Designing a minibinder for a THUMP domain

Our starting design is a 75-residue minibinder that lays its first strand alongside a strand of its target, the THUMP domain of the probable tRNA sulfurtransferase from Treponema pallidum subsp. pallidum. Every structure and every shift in binding here is computed, not measured.

Target: TTAEQALSCLLGITGWAAATACPKTMEAITRCAHAEATLAAREGKRTFRIEARRADKRFCRTSSEIAREVGAVIHQSGALSVDLHYPDVVIFIEVREREAFLYGAR

Starting design: QKHPPYIALMNYTGNSEEMLKSLEEYLKGQMSEKDAKEAIELFRKFLETRDEKYLNEFKEFLMEVANIEVLVRVQ

Modelled complex:
Amino acid sequence: TTAEQALSCLLGITGWAAATACPKTMEAITRCAHAEATLAAREGKRTFRIEARRADKRFCRTSSEIAREVGAVIHQSGALSVDLHYPDVVIFIEVREREAFLYGAR
Amino acid sequence: QKHPPYIALMNYTGNSEEMLKSLEEYLKGQMSEKDAKEAIELFRKFLETRDEKYLNEFKEFLMEVANIEVLVRVQ
């Protein structure tokens, strides 16, 4: 199973993105995600969706809560509009043990 | 706090040549052109063989020449 999991990860790699680390707080995560959204808007992107995961299951928000709260701030800012099905950019948020990592699809 | 730059590798759609070209252009902004091309050759060997040794060499090279940490995202 460990060998199957490792092989699956290796076979699944088909893309890359530059990522930003930020402190594991909703405030920092939201600030960093908003910065990603602003950069995407400057590149002509119009719509977005948040995709959040928690490798650290003890984080104070669920993945759904992260997506909703961060998405709301970006939407209210006017930087981008929400499109859950065919967004111009997906902003990924990965909460790990020590830090959160954020990146947009490239 | 200072953070090293990070590259996430992920399961996302696109053909491998387009991905390699975009990654090379990004790396040229982070390191010498010679080093960027060497990194791309290591990653290309990984994509062609799916042999973990080339992925590990790629990760080690990026850290050595540019202090870039590679993250692997599993879907």
């Amino acid at each position: 199973t460990t060998a199957e999991q490792a092989l699956s990860c290796l076979l699944g790699i088909t893309g890359w993105a530059a990522a930003t680390a930020c402190p594991k707080t909703m405030e920092a995560i939201t600030r960093c995600a908003h910065a990603e959204a602003t950069l995407a808007a400057r590149e002509g992107k119009r719509t977005f969706r948040i995709e959040a995961r928690r490798a650290d299951k003890r984080f104070c928000r669920t993945s759904s809560e992260i997506a909703r709260e961060v998405g709301a701030v970006i939407h209210q800012s006017g930087a981008l509009s929400v499109d859950l099905h065919y967004p111009d950019v997906v902003i990924f948020i990965e909460v790990r043990e020590r830090e959160a990592f954020l990146y947009g699809a490239r | 706090q200072k953070h090293p730059p990070y590259i996430a590798l992920m399961n996302y759609t696109g053909n491998s040549e387009e991905m390699l070209k975009s990654l090379e252009e990004y790396l040229k902004g982070q390191m010498s052109e010679k080093d960027a091309k060497e990194a791309i050759e290591l990653f290309r060997k990984f994509l062609e063989t799916r042999d973990e040794k080339y992925l590990n060499e790629f990760k080690e090279f990026l850290m050595e020449v540019a202090n870039i940490e590679v993250l692997v995202r599993v879907q």

Binder Tyr6, Ala8 and Met10 form backbone hydrogen bonds along the target between Thr14 and Ala19. Binder Ile7, Ser22, Leu23 and Tyr26 gather around target Trp16, while the binder's tail reaches target Arg53, Glu94 and Arg96. All changes are to the binder, and each mutant is built on and compared with the best design so far.

What is the impact of Gly14→His with Val74→Ile on predicted binding strength?

Result: Predicted binding increases, and both changes are kept. Gly14 grazes target Thr14, whereas histidine finds no steady partner at this stage. Ile74 retains valine's backbone hydrogen bond to target Arg53, adds another to Glu94, and rests against both, along with Arg54 and Ala55. The longer side chain plausibly fills this patch better, though neither change is tested alone.

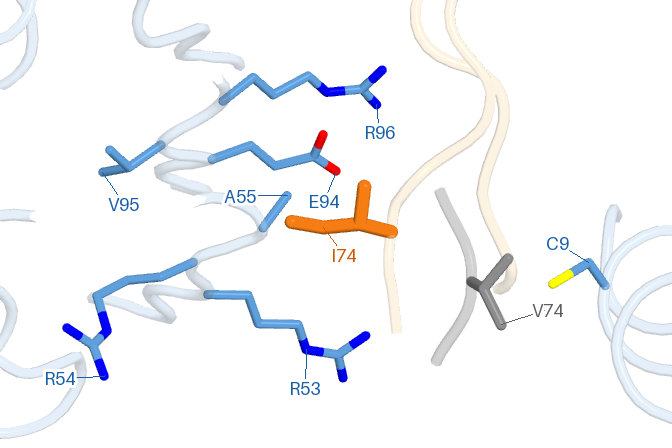
Val74→Ile near target Arg53, Ala55 and Glu94, with the old side chain gray, the new one orange and target residues blue. These views use one predicted model apiece and draw its polar contacts as dashes; the text counts only contacts that most of the models share.

What would you predict Asn11→Asp does to target engagement?

Result: Engagement is predicted to strengthen, so Asp11 stays. Both residues lie against target Gly12, but aspartate loses a hydrogen bond to target Thr14. The loop gains a negative charge with little difference in shape, and the contacts do not explain the improvement.

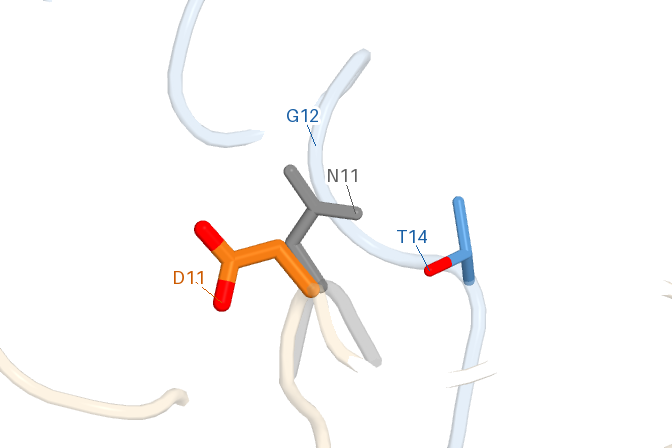
Asn11→Asp beside target Gly12 and Thr14.

Could Arg50→Tyr cost the binder some of its modelled grip?

Result: Yes, the modelled grip loosens, and Arg50 stays. From its loop, arginine hydrogen-bonds to the backbone of target Leu10, Leu11 and Ile13, where a helix ends. Tyrosine reaches target Ser8 instead. Its lone hydroxyl probably cannot replace a charged group suited to the exposed carbonyls at a helix end.

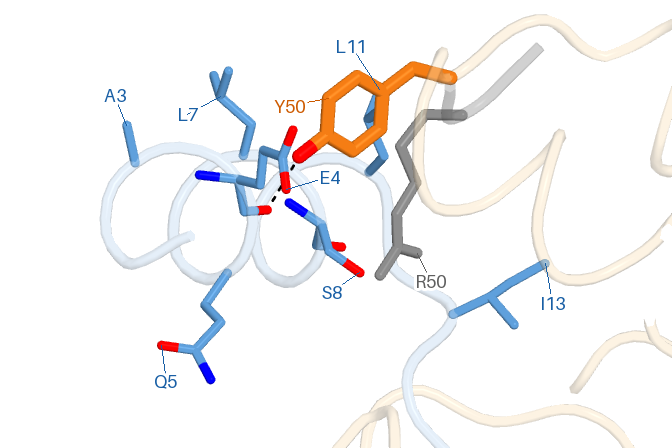
Arg50→Tyr near target Ser8, Leu11 and Ile13.

Does Ile7→Val with Met10→Gln strengthen the binder's predicted hold?

Result: No, predicted binding gets far weaker, and both are dropped. Ile7 normally leans on target Trp16, while Met10 lies across target Gly15 through Ala17, Tyr103 and Ala105. The mutant cannot be placed reliably on the target. Less hydrophobic surface on the pairing strand may be responsible, but we cannot separate the changes.

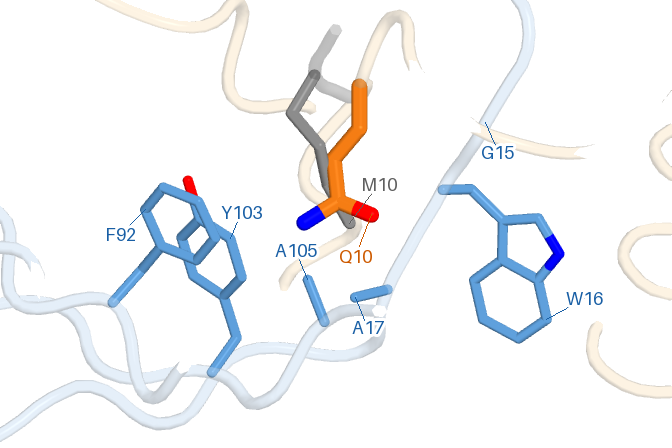
Met10→Gln among target Trp16, Phe92, Tyr103 and Ala105.

How does Ser22→Phe with Arg73→Asp affect computed binding strength?

Result: Computed binding decreases sharply, and neither is kept. Ser22 hydrogen-bonds to target Trp16, which phenylalanine merely brushes. Arg73, despite sitting near the like-charged target Arg53, forms a salt bridge with target Glu51 and contacts Phe92. Aspartate gives these up and only skims target Cys9 and Arg96. Either the added bulk or the reversed charge could be costly.

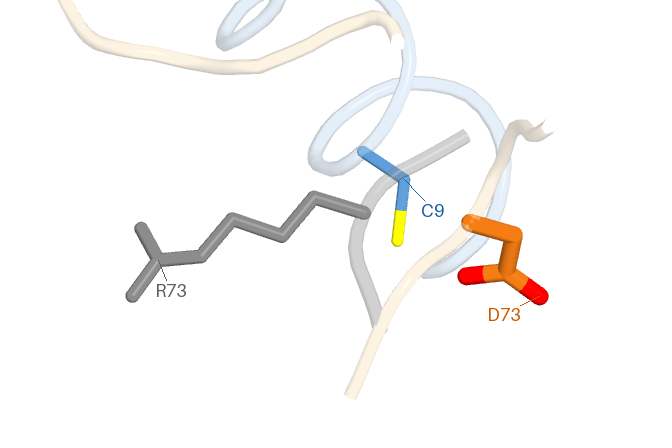
Arg73→Asp near target Cys9, with the old binder laid onto the new pose.

What consequence do you expect from Thr13→Ile with Arg50→Lys?

Result: Much weaker engagement is predicted, so both are discarded. Thr13 sits against target Thr14, which isoleucine hardly reaches. Lys50 keeps the positive charge but loses arginine's hydrogen bonds to the target backbone. Together with the tyrosine mutant, this suggests that arginine's forked tip matters, although Ile13 may share the blame.

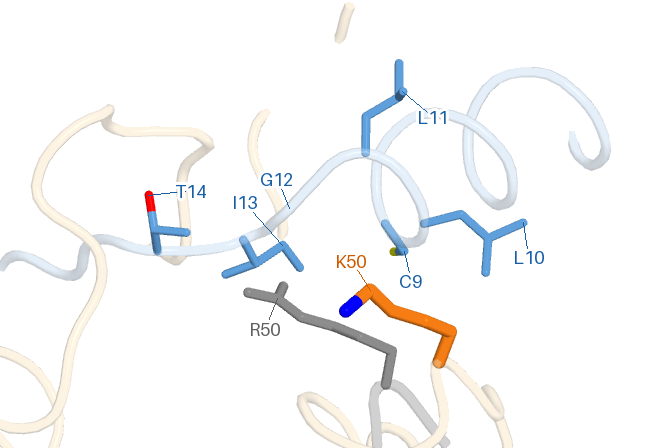
Arg50→Lys beside target Leu10, Leu11 and Ile13.

Could Ser22→Ile with Leu23→Val loosen the predicted grip?

Result: Yes, the predicted grip loosens greatly, and the pair is set aside. Both original helix residues meet target Trp16, serine through a hydrogen bond and leucine through packing. No trustworthy arrangement emerges for the mutant. Losing those contacts could explain this, as could inserting adjacent beta-branched residues, which helices tend to disfavor.

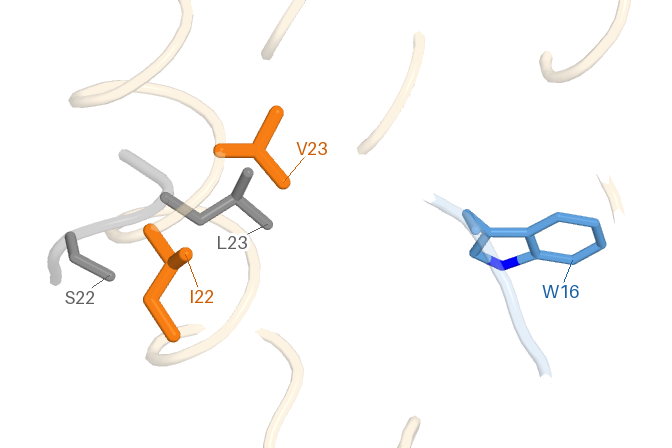
Ser22→Ile and Leu23→Val beside target Trp16.

Does Pro5→Arg with Ser16→Ile strengthen the modelled hold on the target?

Result: Yes, modelled binding strengthens, and both carry forward. Position 5 has no lasting target contact before or after. Ile16, unlike serine, settles against target Thr14, whose methyl group offers a small nonpolar surface. That is a plausible source of the gain, but a contribution from Arg5 remains possible.

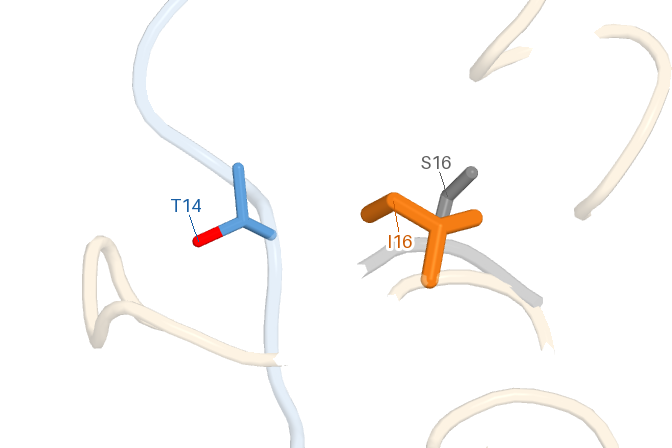
Ser16→Ile beside target Thr14.

What impact does Met10→His have on predicted binding strength?

Result: Predicted binding is essentially unaffected, and this mutant is not adopted. Histidine preserves the backbone pairing with target Thr14 and Gly15 and adds a hydrogen bond to the backbone of Trp16. It also loses contact with target Ala17 and Phe92, so the gains and losses may cancel.

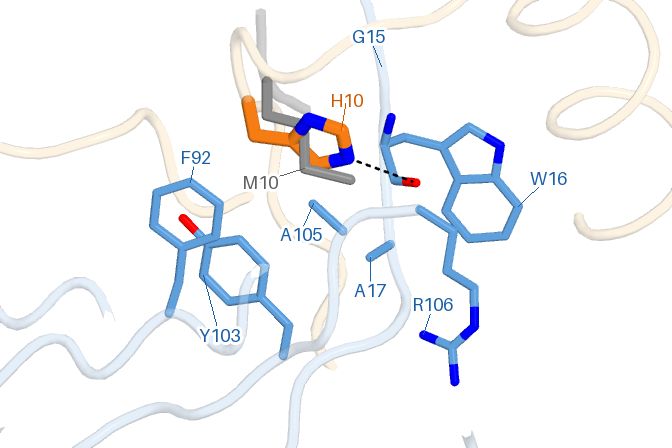
Met10→His among target Gly15, Trp16, Phe92 and Tyr103.

What do you predict for target engagement after Tyr6→Trp?

Result: Far weaker engagement is predicted, so Tyr6 stays. Tryptophan keeps the backbone bond to target Ala19 and still lies against Ala19 and Phe101, but loses Ala21. The larger ring may fit this surface poorly, though so modest a difference in contacts hardly explains so large a drop.

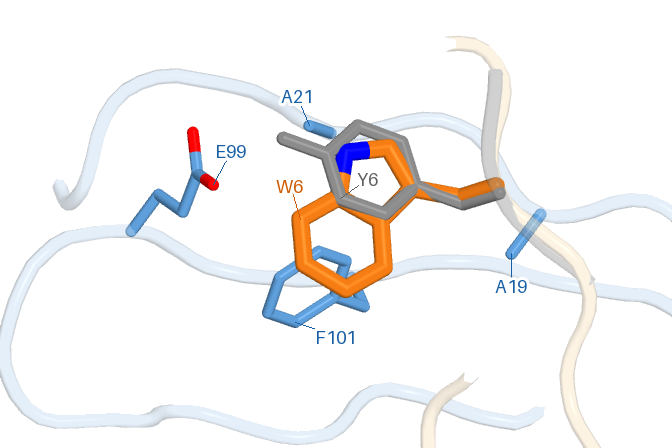
Tyr6→Trp near target Ala19, Ala21 and Phe101.

Could Met10→His with Gln30→Phe cost the binder some computed grip?

Result: No, the computed grip tightens, and both are kept. His10 again bonds to the backbone of target Trp16, this time retaining contact with target Phe92. Since histidine alone makes little difference, Phe30 appears to matter, by itself or together with His10. Neither residue at position 30 steadily touches the target, so the effect may be indirect, perhaps through the seating of the binder's first helix.

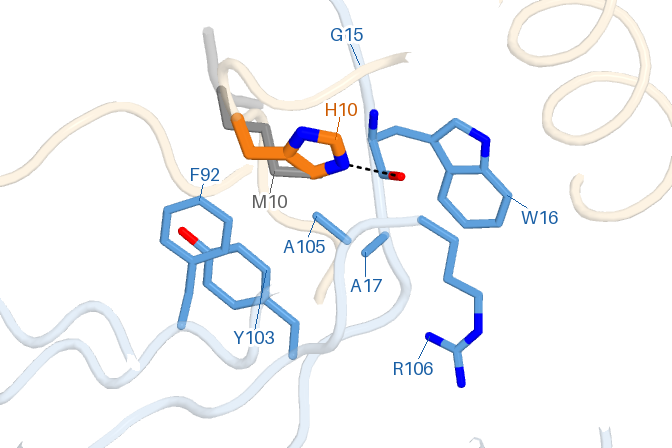
Met10→His near target Trp16, Phe92, Tyr103 and Ala105.

Does Leu23→Gln strengthen how the binder is predicted to hold on?

Result: Yes, predicted binding strengthens, and Gln23 joins the best design so far. Like leucine, glutamine rests against target Trp16, but it also hydrogen-bonds to that residue's backbone. The likely lesson is that a polar side chain can suit a hydrophobic neighborhood when its tip finds a partner.

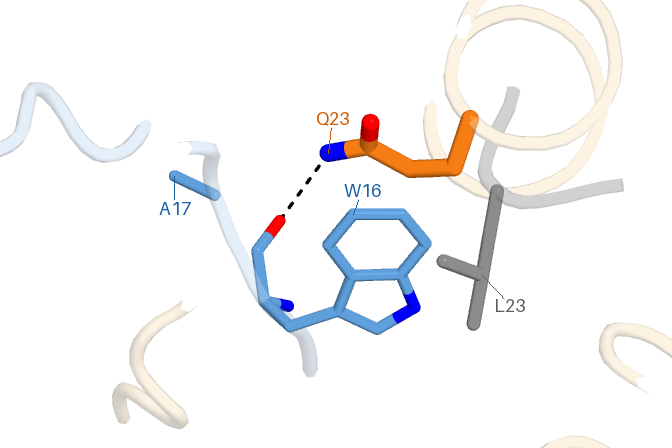
Leu23→Gln beside target Trp16 and Ala17.

What does Ile7→Met with Ile74→Trp do to modelled binding strength?

Result: Modelled binding decreases, and both isoleucines stay. Met7 still meets target Trp16, although binder Tyr26 and Leu27 lose touch with it as other residues move in. Trp74 remains against target Arg53 and Glu94 but loses Ala55 and its own backbone bond to Arg53. The ring may be too bulky there, but the pairing leaves the cause uncertain.

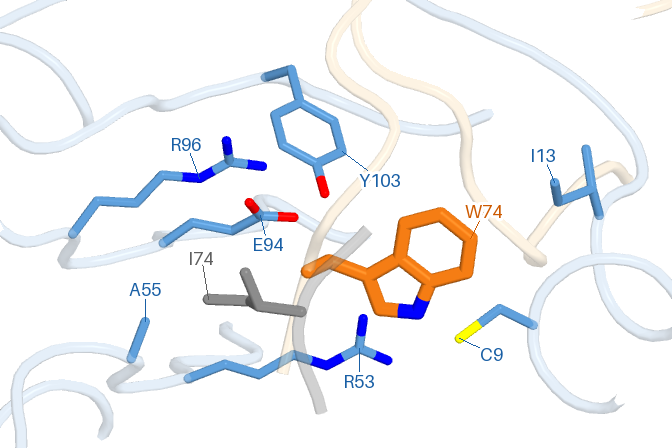
Ile74→Trp near target Arg53, Ala55 and Glu94.

How would you expect Leu9→Ile with Asp11→Leu to alter engagement?

Result: Engagement is predicted to be far weaker, and neither is retained. Leu9 nestles against target Ile13, while Asp11 only grazes target Gly12, Thr14 and Phe92. The mutant has no dependable placement, so we cannot read its contacts. A reshaped side chain on the strand or a greasy residue in the loop might disturb the pairing.

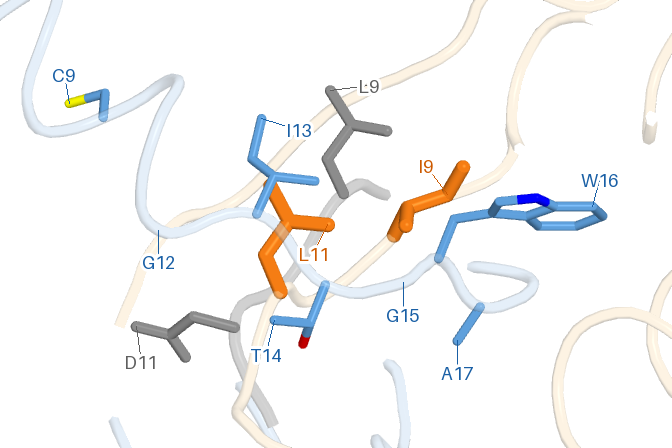
Leu9→Ile and Asp11→Leu near target Gly12, Ile13 and Thr14, with the mutant laid onto the earlier design's pose.

Could Gln23→Met cost the binder some of its predicted grip?

Result: Yes, the predicted grip loosens, so Gln23 remains. Methionine keeps the contact with target Trp16 but loses the hydrogen bond to its backbone. Leucine and methionine both offer packing alone and both fall behind glutamine, which supports the inference that this bond matters.

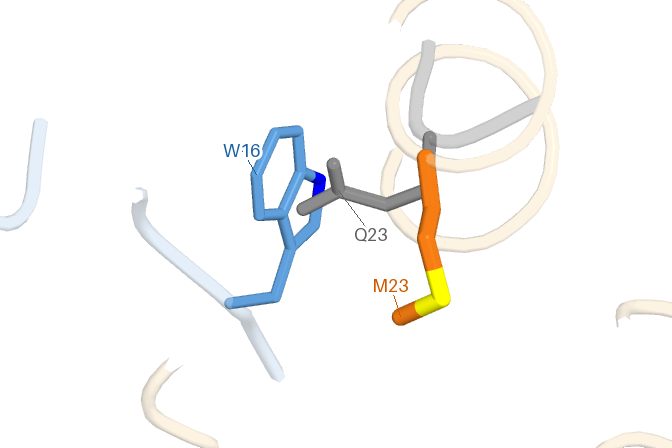
Gln23→Met beside target Trp16, with the old binder laid onto the new pose.

Does Tyr26→Glu strengthen the binder's computed hold?

Result: No, computed binding stays roughly where it is, and Tyr26 is retained. Tyrosine lies against target Trp16 and Ala18, whereas glutamate makes no persistent contact. Binder Ile40 comes against target Trp16 and may compensate, or the tyrosine may simply contribute little.

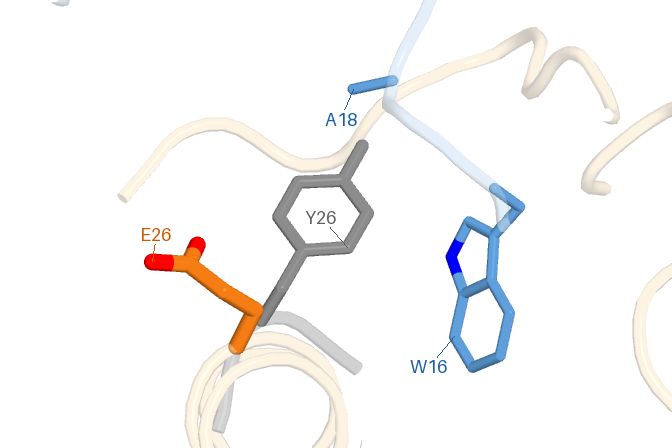
Tyr26→Glu near target Trp16 and Ala18.

The best design overall is the mutant that introduces Leu23→Gln, and it is predicted to bind far better than the start. It also carries Pro5→Arg, Met10→His, Asn11→Asp, Gly14→His, Ser16→Ile, Gln30→Phe and Val74→Ile.

Final design: QKHPRYIALHDYTHNIEEMLKSQEEYLKGFMSEKDAKEAIELFRKFLETRDEKYLNEFKEFLMEVANIEVLVRIQ

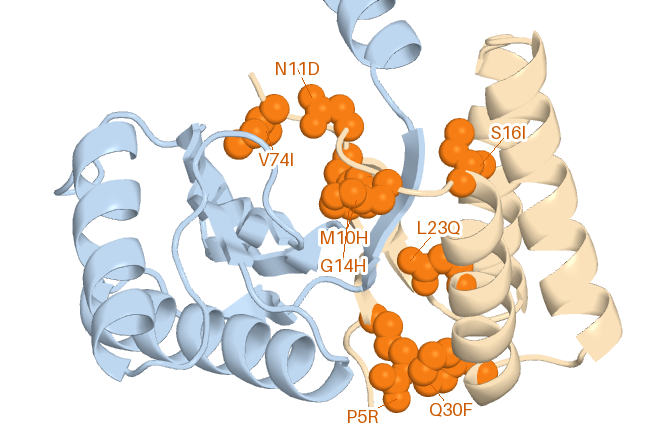
The whole final complex, with the target pale blue, the binder pale orange and side chains that differ from the start as orange spheres.

So what does this target want from a binder? The predictions favor a strand that pairs with target Thr14 through Ala19 using binder positions 6, 8 and 10, with tyrosine at 6 and either methionine or histidine at 10. Around target Trp16, they favor hydrophobic packing joined by a glutamine at binder position 23 that reaches the target backbone. They also favor arginine at binder position 50, against the end of the target helix, and aspartate over asparagine at 11. Isoleucine at binder positions 16 and 74 and phenylalanine at 30 have support only from paired changes.

The predictions argue against tryptophan at binder position 6, tyrosine at 50 and a purely nonpolar residue at 23. More tentatively, because the changes come in pairs, they discourage disturbing binder Ile7, Leu9 or Ser22, and placing lysine at 50, aspartate at 73 or tryptophan at 74. The recurring preference is for side chains that pack closely while preserving hydrogen bonds to the target's exposed backbone.